# Substitutions in an antibody Fv against an ECF sigma-24 subunit

The target is the RNA polymerase sigma-24 subunit, ECF subfamily, from Odoribacteraceae.

Target sequence: MQIPDSTICSLLNQGEEKGMEYLFTRYYKPLVLWAASFLNNIPQSEDLVQDFFIRLWEKRTQTSLQATTFKSFLYTSVRNLAFDRMEKKDPLRHATDLKSSDKAWEEYDTLEEEVLARVKNEIDKLPERSRQIMQCIYLQGLHYKETAAKLGISIATVNTLLVNALKKIRQAYPDITQNIILFLLLSDKKR

Starting Fv, with the heavy chain (HC) and light chain (LC) each numbered sequentially: VH: EVQLVQSGAEVKKPGESLKISCKGSGYTDTLYVVGWVRQMPGKGLEWMGIILTGYGIIRYSPSFQGQVTISADKSITTAYLQWSSLKASDTAMYYCARSDGSIPFAYWGQGTLVTVSS VL: DIVMTQTPLSSPVTLGQPASISCRSSQSLLPINGEIWLSWLQQRPGQPPRLLIYDASNRLSGVPDRFSGSGAGTDFTLKISRVEAEDVGVYYCMQFVGVRGTFGGGTKVEIK

A model of the two together, with the target as the first chain:
């Protein structure tokens, strides 16, 4: 059961430090994944979300947070911050990636806990090398060539192990998407 | 009333280490932002970095990354700025500042003068 | 990093006359949720900095009403409607969008 937005908003509006704890617990990982869908860089995405949470805390008594719009506010804010960083890095690359990324958090948010647990269990069963490849590609956003170089293996080996890992995962959930894999790998990284 | 009291002036030689402090009083909250500011003699203000005390999240300005260490001990409401090896160019006044909820950096310490010379 | 540019560098003013200090940011200071993270500080000779204005236009409690701030986007102004002897000092604009703040270069206000 997730912590209600009404609880988080009420505590933050009152200036209660527990509100920040609940904000991190519920929203840190999803918002990092959301930012990463734009930035393709997990460390930068973690910094972006942490910086946003600091700003939110610093302005907590001036921001009349409303539970009904809170989730939209968080995701829109992080997207806008990510766009700002994208424009500085590559000003010709913006906007077109937004629509595909909006769908990522919708897919994660609608999945049943039981399905997510089954898929996570299959990821945990993968050989270490296969899991490392998936982390490079999905968490770090590396291309096959970069993954091969980082792990000291051939590009063909990267492709073979990845295809076999995805086959096993699809046996547990045939409608698995790249975004769901990304969310599950990020949550597993913290355990 | 919130107050920030900094440690006293320091006279040091190049190569020595130093840790200066900024102790707060007059509040009970444990989650707040403290920043450090350098003012070289006759110059303007420069942000060095900040710390969010409850989570230990530290952000340095680029020119200070790797030059100093910012830390805090929330149990005694104290933030620290430290050098492992001082240089003559570290001679400056150092201020700490604290945000107050919705008011960024509302409170300022009195300053700590650091003089580094042979 | 956001560069803050202050003008003038020095503002000698006849007692009782107005002073106006400009601050321009290299990027728009567009806040999340509509708040502008731009502050004005005063540093009197030999003293630590003191917050005067936050969020571009909000005067801190205890700051005289002859001080006012205005602006949005990239252009911000601090005005002193009637300069008094105690207003001598250096004034800084400061942005703190995100967690890496920057200061303007400072404006020295002095009596002619």
């Amino acid at each position: 059961m997730q912590i209600p937005d009404s609880t988080i908003c009420s505590l933050l509006n009152q200036g209660e430090e527990k509100g920040m704890e609940y904000l991190f617990t519920r929203y840190y990982k999803p918002l990092v994944l959301w930012a990463a869908s734009f930035l393709n860089n997990i460390p930068q995405s973690e910094d972006l979300v942490q910086d946003f949470f600091i700003r939110l805390w610093e302005k907590r008594t001036q921001t009349s947070l409303q539970a009904t719009t809170f989730k939209s506010f968080l995701y829109t804010s992080v997207r806008n911050l990510a766009f700002d960083r994208m424009e500085k890095k590559d000003p010709l690359r913006h906007a077109t990636d937004l629509k595909s990324s909006d769908k990522a958090w919708e897919e994660y948010d609608t999945l049943e806990e039981e399905v997510l647990a089954r898929v996570k269990n299959e990821i945990d069963k993968l050989p270490e090398r296969s899991r490392q490849i998936m982390q490079c590609i999905y968490l770090q956003g590396l291309h096959y060539k970069e993954t091969a170089a980082k792990l000291g293996i051939s590009i063909a080996t990267v492709n073979t192990l990845l295809v076999n890992a995805l086959k096993k995962i699809r046996q547990a959930y045939p409608d698995i998407t790249q975004n769901i894999i990304l969310f599950l790998l990020l949550s597993d990284k913290k355990r | 009333e919130v107050q920030l009291v900094q440690s006293g002036a320091e006279v040091k030689k190049p190569g020595e280490s130093l840790k200066i402090s900024c102790k707060g009083s007059g509040y009970t909250d444990t989650l707040y932002v403290v920043g450090w500011v350098r003012q070289m003699p006759g110059k303007g203000l420069e942000w060095m970095g900040i710390i969010l005390t409850g989570y230990g999240i530290i952000r340095y300005s680029p020119s200070f990354q790797g030059q100093v260490t910012i830390s805090a001990d929330k149990s005694i409401t104290t933030a620290y700025l430290q050098w492992s090896s001082l240089k003559a160019s570290d001679t400056a006044m150092y201020y700490c500042a604290r945000s107050d909820g919705s008011i960024p950096f509302a409170y300022w310490g009195q300053g700590t003068l650091v003089t580094v010379s042979s | 990093d956001i560069v803050m540019t202050q003008t003038p560098l020095s503002s000698p003013v006849t007692l009782g006359q107005p002073a106006s200090i400009s601050c321009r940011s290299s990027q728009s200071l567009l806040p999340i949720n509509g708040e502008i993270w731009l502050s004005w500080l005063q540093q009197r000779p030999g003293q630590p900095p003191r917050l005067l204005i936050y969020d571009a236009s909000n005067r801190l409690s205890g700051v005289p009403d002859r001080f006012s701030g205005s602006g949005a986007g990239t252009d911000f102004t601090l005005k002193i409607s009637r300069v008094e002897a105690e207003d001598v000092g250096v004034y800084y604009c400061m942005q703190f969008v995100g967690v890496r703040g920057t200061f303007g270069g400072g404006t020295k206000v002095e009596i002619k």

All structures and binding outcomes described here are computational predictions rather than measurements.

## Round 1: HC leucine 52 to phenylalanine

One would expect the HC leucine 52 to phenylalanine variant to bind the target more tightly than the starting design. In CDR-H2, leucine rests against target Ile54 alone, whereas phenylalanine also reaches target Met20 and Trp57. The larger ring probably covers this hydrophobic patch more completely. The variant becomes the running best.

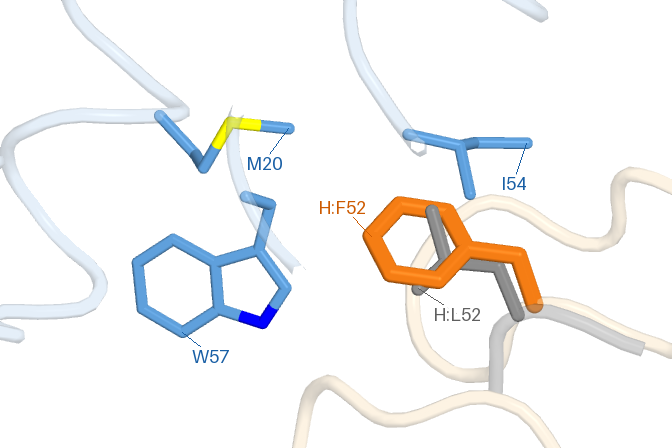
HC leucine 52 (gray) to phenylalanine (orange), with target Met20, Ile54 and Trp57 in blue. Each close-up shows one of several predicted models, with close polar atoms joined by dashes; the text counts only contacts that most of the models share.

## Round 2: HC threonine 30 to asparagine

The short version for HC threonine 30 to asparagine: likely no change in binding. This CDR-H1 residue keeps its backbone hydrogen bond to target Glu17 but loses the one made by its side chain, while HC Ser102 gains a hydrogen bond to the backbone of target Gln62. The threonine hydroxyl may contribute little, or its loss may be offset. Threonine stays.

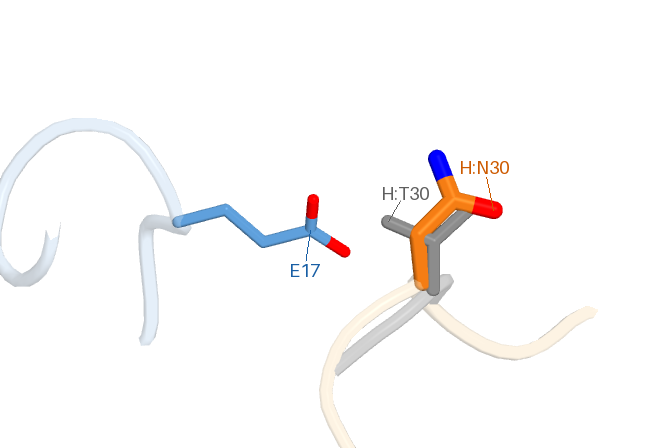
HC threonine 30 to asparagine, shown with target Glu17.

## Round 3: HC phenylalanine 52 to histidine

Computed for HC phenylalanine 52 to histidine: much weaker binding than the running best. The variant cannot be placed reliably on the target, so its contacts are unknown. Histidine is smaller and more polar than phenylalanine, and plausibly suits the surface of target Met20, Ile54 and Trp57 poorly. Together with the leucine result, this suggests a preference for a large nonpolar side chain. Phenylalanine is retained.

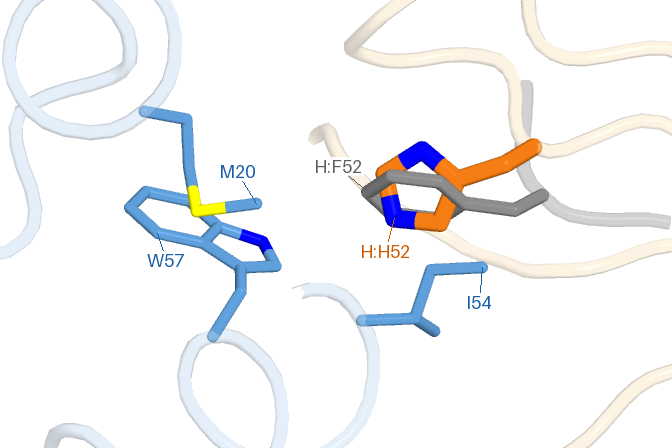
HC phenylalanine 52 to histidine, shown with target Met20, Ile54 and Trp57.

## Round 4: LC glycine 98 to glutamine

With LC glycine 98 to glutamine installed, the Fv is predicted to be a better binder than the running best. Glycine at this CDR-L3 position only grazes target Asp51, and glutamine makes similarly faint contact with target Asp51, Arg55 and Arg85, which hardly explains the gain.

The effect may be indirect. HC Tyr55 now lies against target Met20 and Glu21, HC Ile57 meets target Phe24, and HC Asp29 no longer sits near the like charge of target Glu17. In exchange, HC Leu31 loses its backbone hydrogen bond to target Glu17, and HC Val33 parts from target Glu58. The substitution is carried forward.

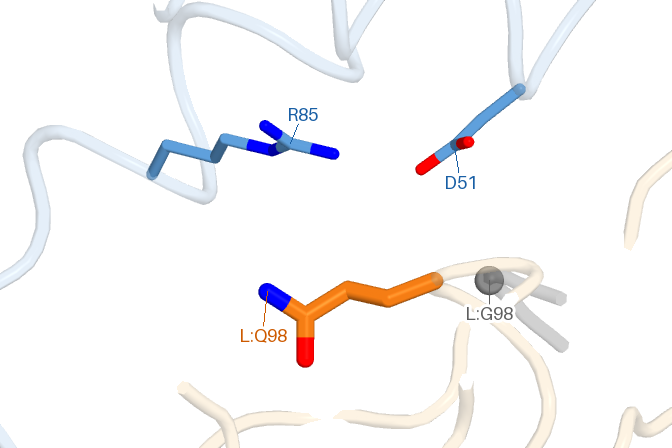
LC glycine 98 to glutamine, shown with target Asp51 and Arg85.

## Round 5: HC tyrosine 55 to histidine

With HC tyrosine 55 to histidine in place, modelled binding is far weaker than for the running best. The CDR-H2 tyrosine lies across target Met20, Glu21 and Phe24 and hydrogen bonds to the Glu21 backbone. Histidine still touches Met20 and Phe24 but loses Glu21 altogether, probably because it lacks the reach of the phenol group. Elsewhere, a backbone hydrogen bond forms between LC Val97 and target Arg55, and another breaks between HC Ser102 and target Lys59. Tyrosine stays.

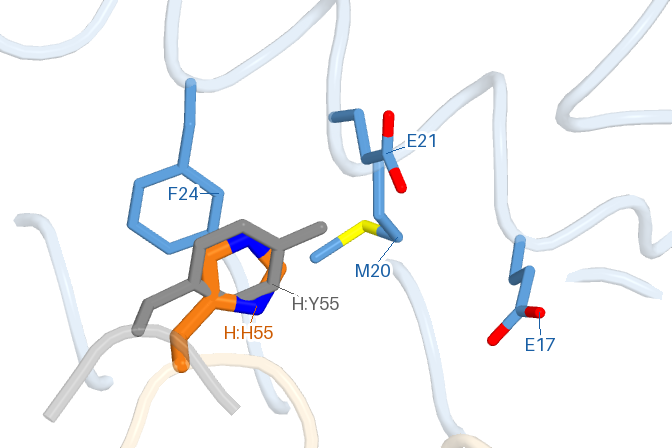
HC tyrosine 55 to histidine, shown with target Glu17, Met20, Glu21 and Phe24.

## Round 6: HC tyrosine 55 to leucine

One would expect the HC tyrosine 55 to leucine variant to bind much more weakly than the running best. Of the tyrosine's partners, leucine keeps only target Phe24, and nearby HC Ile57 loses contact with target Ile54. Since neither a smaller ring nor an aliphatic group stands in for tyrosine, the site appears to favor a broad aromatic face combined with a hydroxyl that reaches the target backbone. The running best is unchanged.

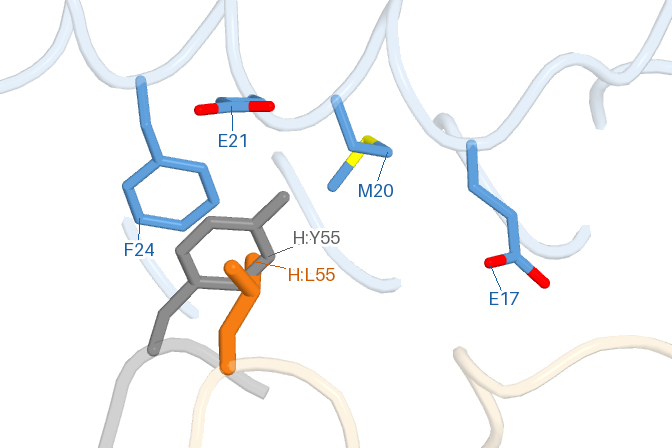
HC tyrosine 55 to leucine, shown with target Glu17, Met20, Glu21 and Phe24.

## Round 7: HC tyrosine 55 to leucine, HC serine 102 to aspartate and LC glutamate 35 to isoleucine

The short version for HC tyrosine 55 to leucine, HC serine 102 to aspartate and LC glutamate 35 to isoleucine together: likely far worse binding. HC Leu55 again holds only target Phe24, and HC Ile57 again leaves target Ile54. In CDR-H3, HC Asp102 loses the serine's main-chain hydrogen bond with target Glu58, keeps its links to target Lys59 and Gln62, and adds a hydrogen bond to target Thr61. In CDR-L1, LC Ile35 touches target Lys59 and Gln62 but cannot form the glutamate's salt bridge to Lys59. HC Leu31 regains its backbone hydrogen bond to target Glu17.

HC Leu55 causes a large predicted loss on its own, so the other substitutions cannot be judged from this variant. None is kept.

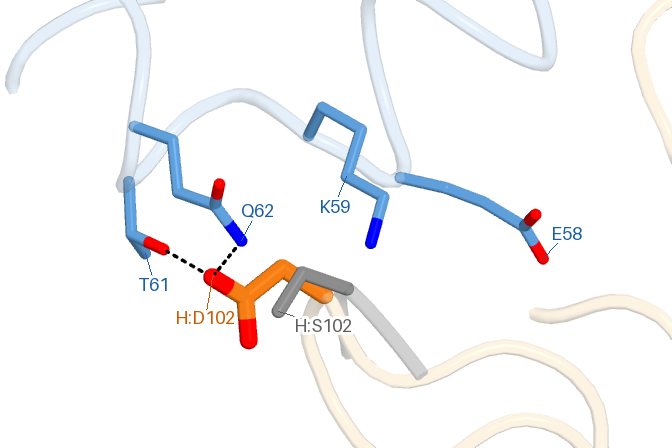
HC serine 102 to aspartate, shown with target Glu58, Lys59, Thr61 and Gln62.

## Round 8: HC serine 99 to proline

Computed for HC serine 99 to proline: much weaker binding to the target. In the running best, this CDR-H3 serine hydrogen bonds to target Glu58. Proline removes the hydroxyl and restricts the backbone, which could distort the loop. The variant has no dependable bound structure, so these possible causes cannot be separated. Serine is retained.

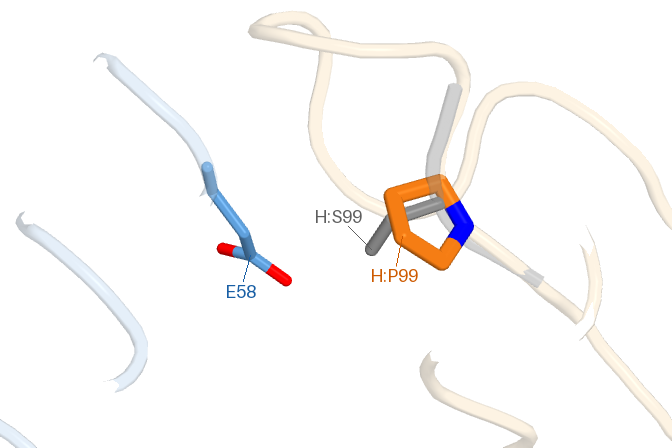
HC serine 99 to proline, with the variant superimposed on the earlier design's pose and target Glu58 drawn.

## Round 9: LC serine 28 to isoleucine

With LC serine 28 to isoleucine installed, the Fv is expected to bind about as well as the running best. The CDR-L1 serine has no consistent contact with the target, and isoleucine merely brushes target Asp84. The position seems too peripheral for added hydrophobic bulk to matter, and the substitution is not adopted.

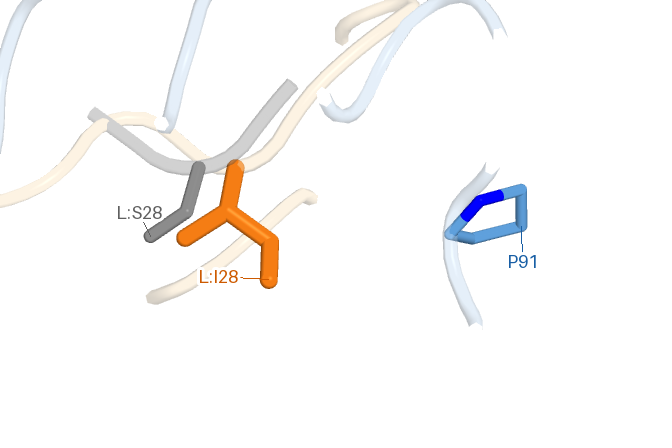
LC serine 28 to isoleucine, shown with target Pro91.

## Round 10: HC serine 102 to asparagine, LC proline 31 to aspartate and LC phenylalanine 96 to aspartate

With HC serine 102 to asparagine, LC proline 31 to aspartate and LC phenylalanine 96 to aspartate in place, predicted binding is stronger than for the running best. In CDR-L1, LC Asp31 forms a salt bridge with target Lys59, where proline has no lasting contact. In CDR-L3, LC Asp96 preserves the backbone hydrogen bond to target Arg55 and adds a salt bridge to it. HC Asn102 keeps the hydrogen bonds to target Glu58 and Gln62 but gives up contact with target Lys59. Elsewhere, LC Ile32 gains contact with target Ser77 and Leu81, while HC Ile57 leaves target Phe24 and LC Val99 leaves target Ile54.

Pairing carboxylates with the target's basic side chains is a plausible source of the gain, although no variant isolates any of these substitutions. All three enter the running best.

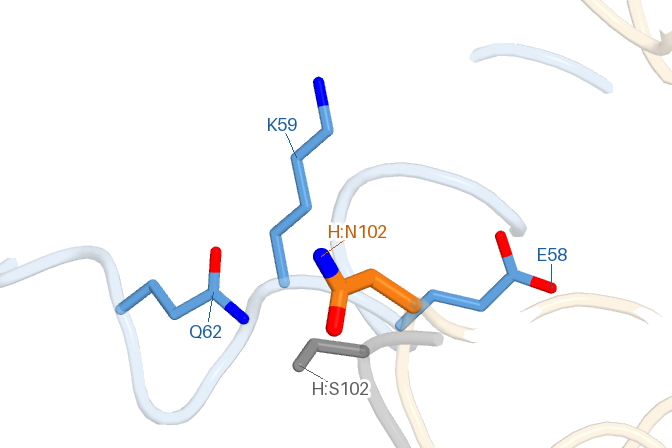
HC serine 102 to asparagine, shown with target Glu58, Lys59 and Gln62.

## Round 11: LC valine 99 to alanine

One would expect the LC valine 99 to alanine variant to bind more weakly than the running best. Both side chains touch target Asp51 from CDR-L3. The variant even adds a salt bridge between LC Arg100 and target Asp47, and contact between HC Asn102 and target Gln62. The contacts therefore do not explain the loss, though alanine may fill the space less well. Valine stays.

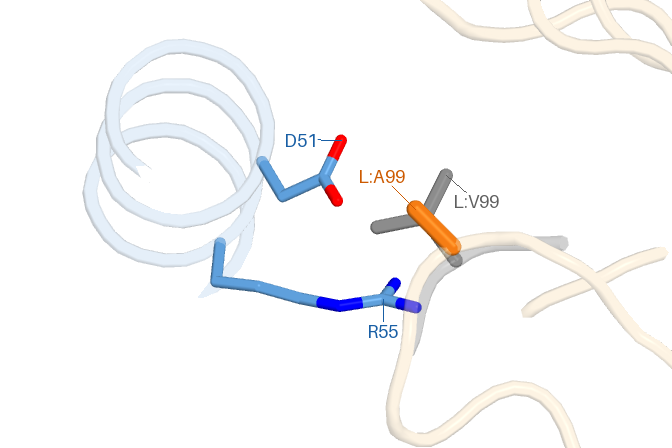
LC valine 99 to alanine, shown with target Asp51 and Arg55.

## Round 12: HC leucine 31 to alanine

The short version for HC leucine 31 to alanine: likely worse binding. The CDR-H1 leucine nestles against target Glu17, Met20 and Trp57. Alanine still meets Glu17 and Trp57 but falls short of Met20, and the backbone hydrogen bond to Glu17 disappears. Farther away, HC Ile57 regains target Phe24 and LC Ile32 loses target Ser77. Poorer coverage of the hydrophobic patch is the probable cost, and leucine is retained.

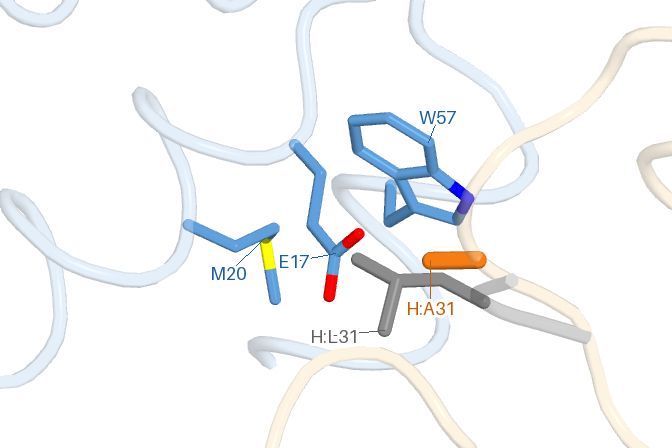
HC leucine 31 to alanine, shown with target Glu17, Met20 and Trp57.

## Round 13: HC arginine 59 to serine

Computed for HC arginine 59 to serine: far weaker binding than the running best. From CDR-H2, arginine forms salt bridges with target Asp47 and Asp51 and hydrogen bonds to target Gln50 and the Asp47 backbone. Serine, short and neutral, makes only a glancing contact with Asp51. Removing this charged network most likely accounts for the drop. LC Ile32 also loses target Leu81, and new contacts of HC Ile57 with target Phe24 and HC Asn102 with target Gln62 do not compensate. Arginine stays.

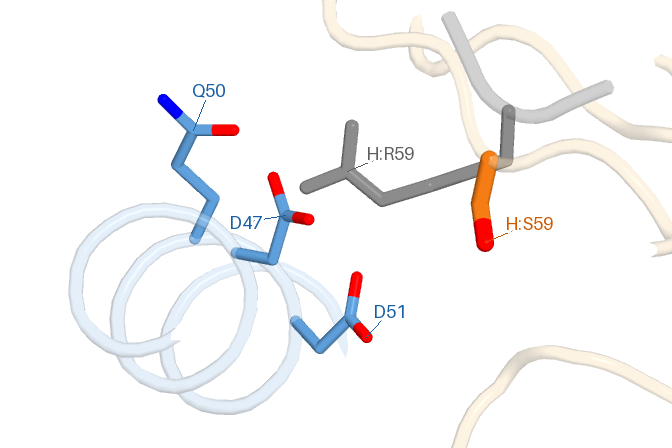
HC arginine 59 to serine, shown with target Asp47, Gln50 and Asp51.

## Round 14: HC leucine 31 to lysine

With HC leucine 31 to lysine installed, the Fv is predicted to be a poorer binder than the running best. Lysine keeps the leucine's contacts and adds salt bridges with target Glu17 and Glu21, but HC Asp29 now lies close to the like charge of Glu17. That repulsion, or the cost of stripping water from a charged group beside target Met20 and Trp57, may outweigh the new pairings. Both the lysine and alanine results fit a preference for nonpolar bulk here. Leucine is retained.

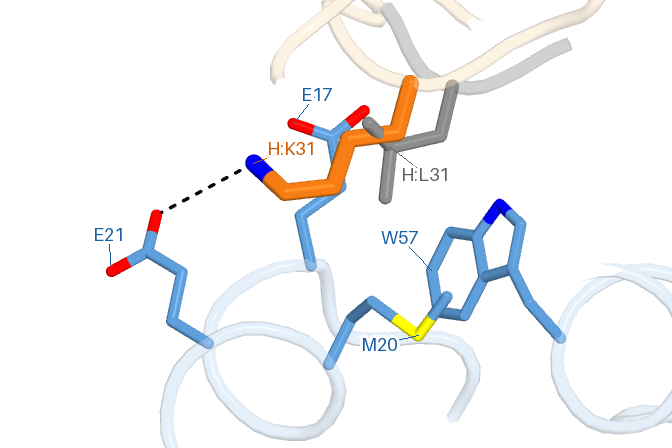
HC leucine 31 to lysine, shown with target Glu17, Met20, Glu21 and Trp57.

## The overall best design

The round 10 variant is the best overall and is predicted to bind far better than the starting Fv. It carries HC leucine 52 to phenylalanine, HC serine 102 to asparagine, LC proline 31 to aspartate, LC phenylalanine 96 to aspartate and LC glycine 98 to glutamine.

Final sequence: VH: EVQLVQSGAEVKKPGESLKISCKGSGYTDTLYVVGWVRQMPGKGLEWMGIIFTGYGIIRYSPSFQGQVTISADKSITTAYLQWSSLKASDTAMYYCARSDGNIPFAYWGQGTLVTVSS VL: DIVMTQTPLSSPVTLGQPASISCRSSQSLLDINGEIWLSWLQQRPGQPPRLLIYDASNRLSGVPDRFSGSGAGTDFTLKISRVEAEDVGVYYCMQDVQVRGTFGGGTKVEIK

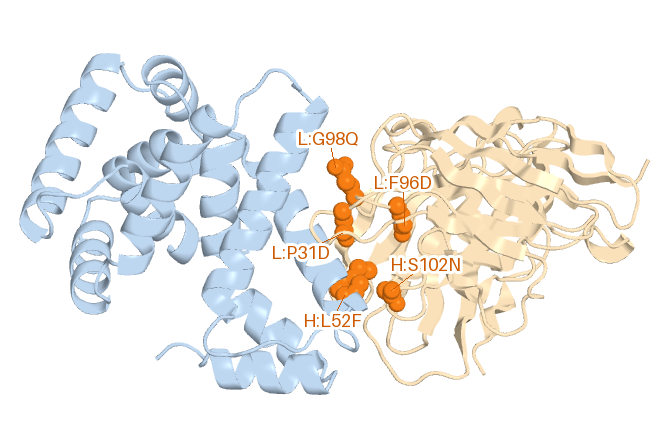
The whole final complex, with the target in pale blue, the Fv in pale orange and the side chains that differ from the start as orange spheres.

## What this target wants from a binder

The predictions favor substantial nonpolar side chains over target Met20, Ile54 and Trp57, supplied by HC Leu31 and Phe52. Beside them, they favor tyrosine at HC position 55, which covers target Phe24 and hydrogen bonds to the backbone of target Glu21.

Around this patch they favor complementary charge, most clearly HC Arg59 against target Asp47 and Asp51. In the best design, LC Asp31 and Glu35 also pair with target Lys59, LC Asp96 pairs with target Arg55, and HC Asn102 hydrogen bonds to target Glu58 and Gln62, although their individual contributions are unresolved. LC Gln98 is preferred to glycine and LC Val99 to alanine, for less evident reasons. HC position 30 and LC position 28 tolerate the substitutions tried.

The predictions argue against histidine at HC position 52, histidine or leucine in place of HC Tyr55, a short neutral residue at HC position 59 and proline at HC position 99. They also disfavor shrinking HC Leu31 or giving it a positive charge, even when that charge brings new salt bridges.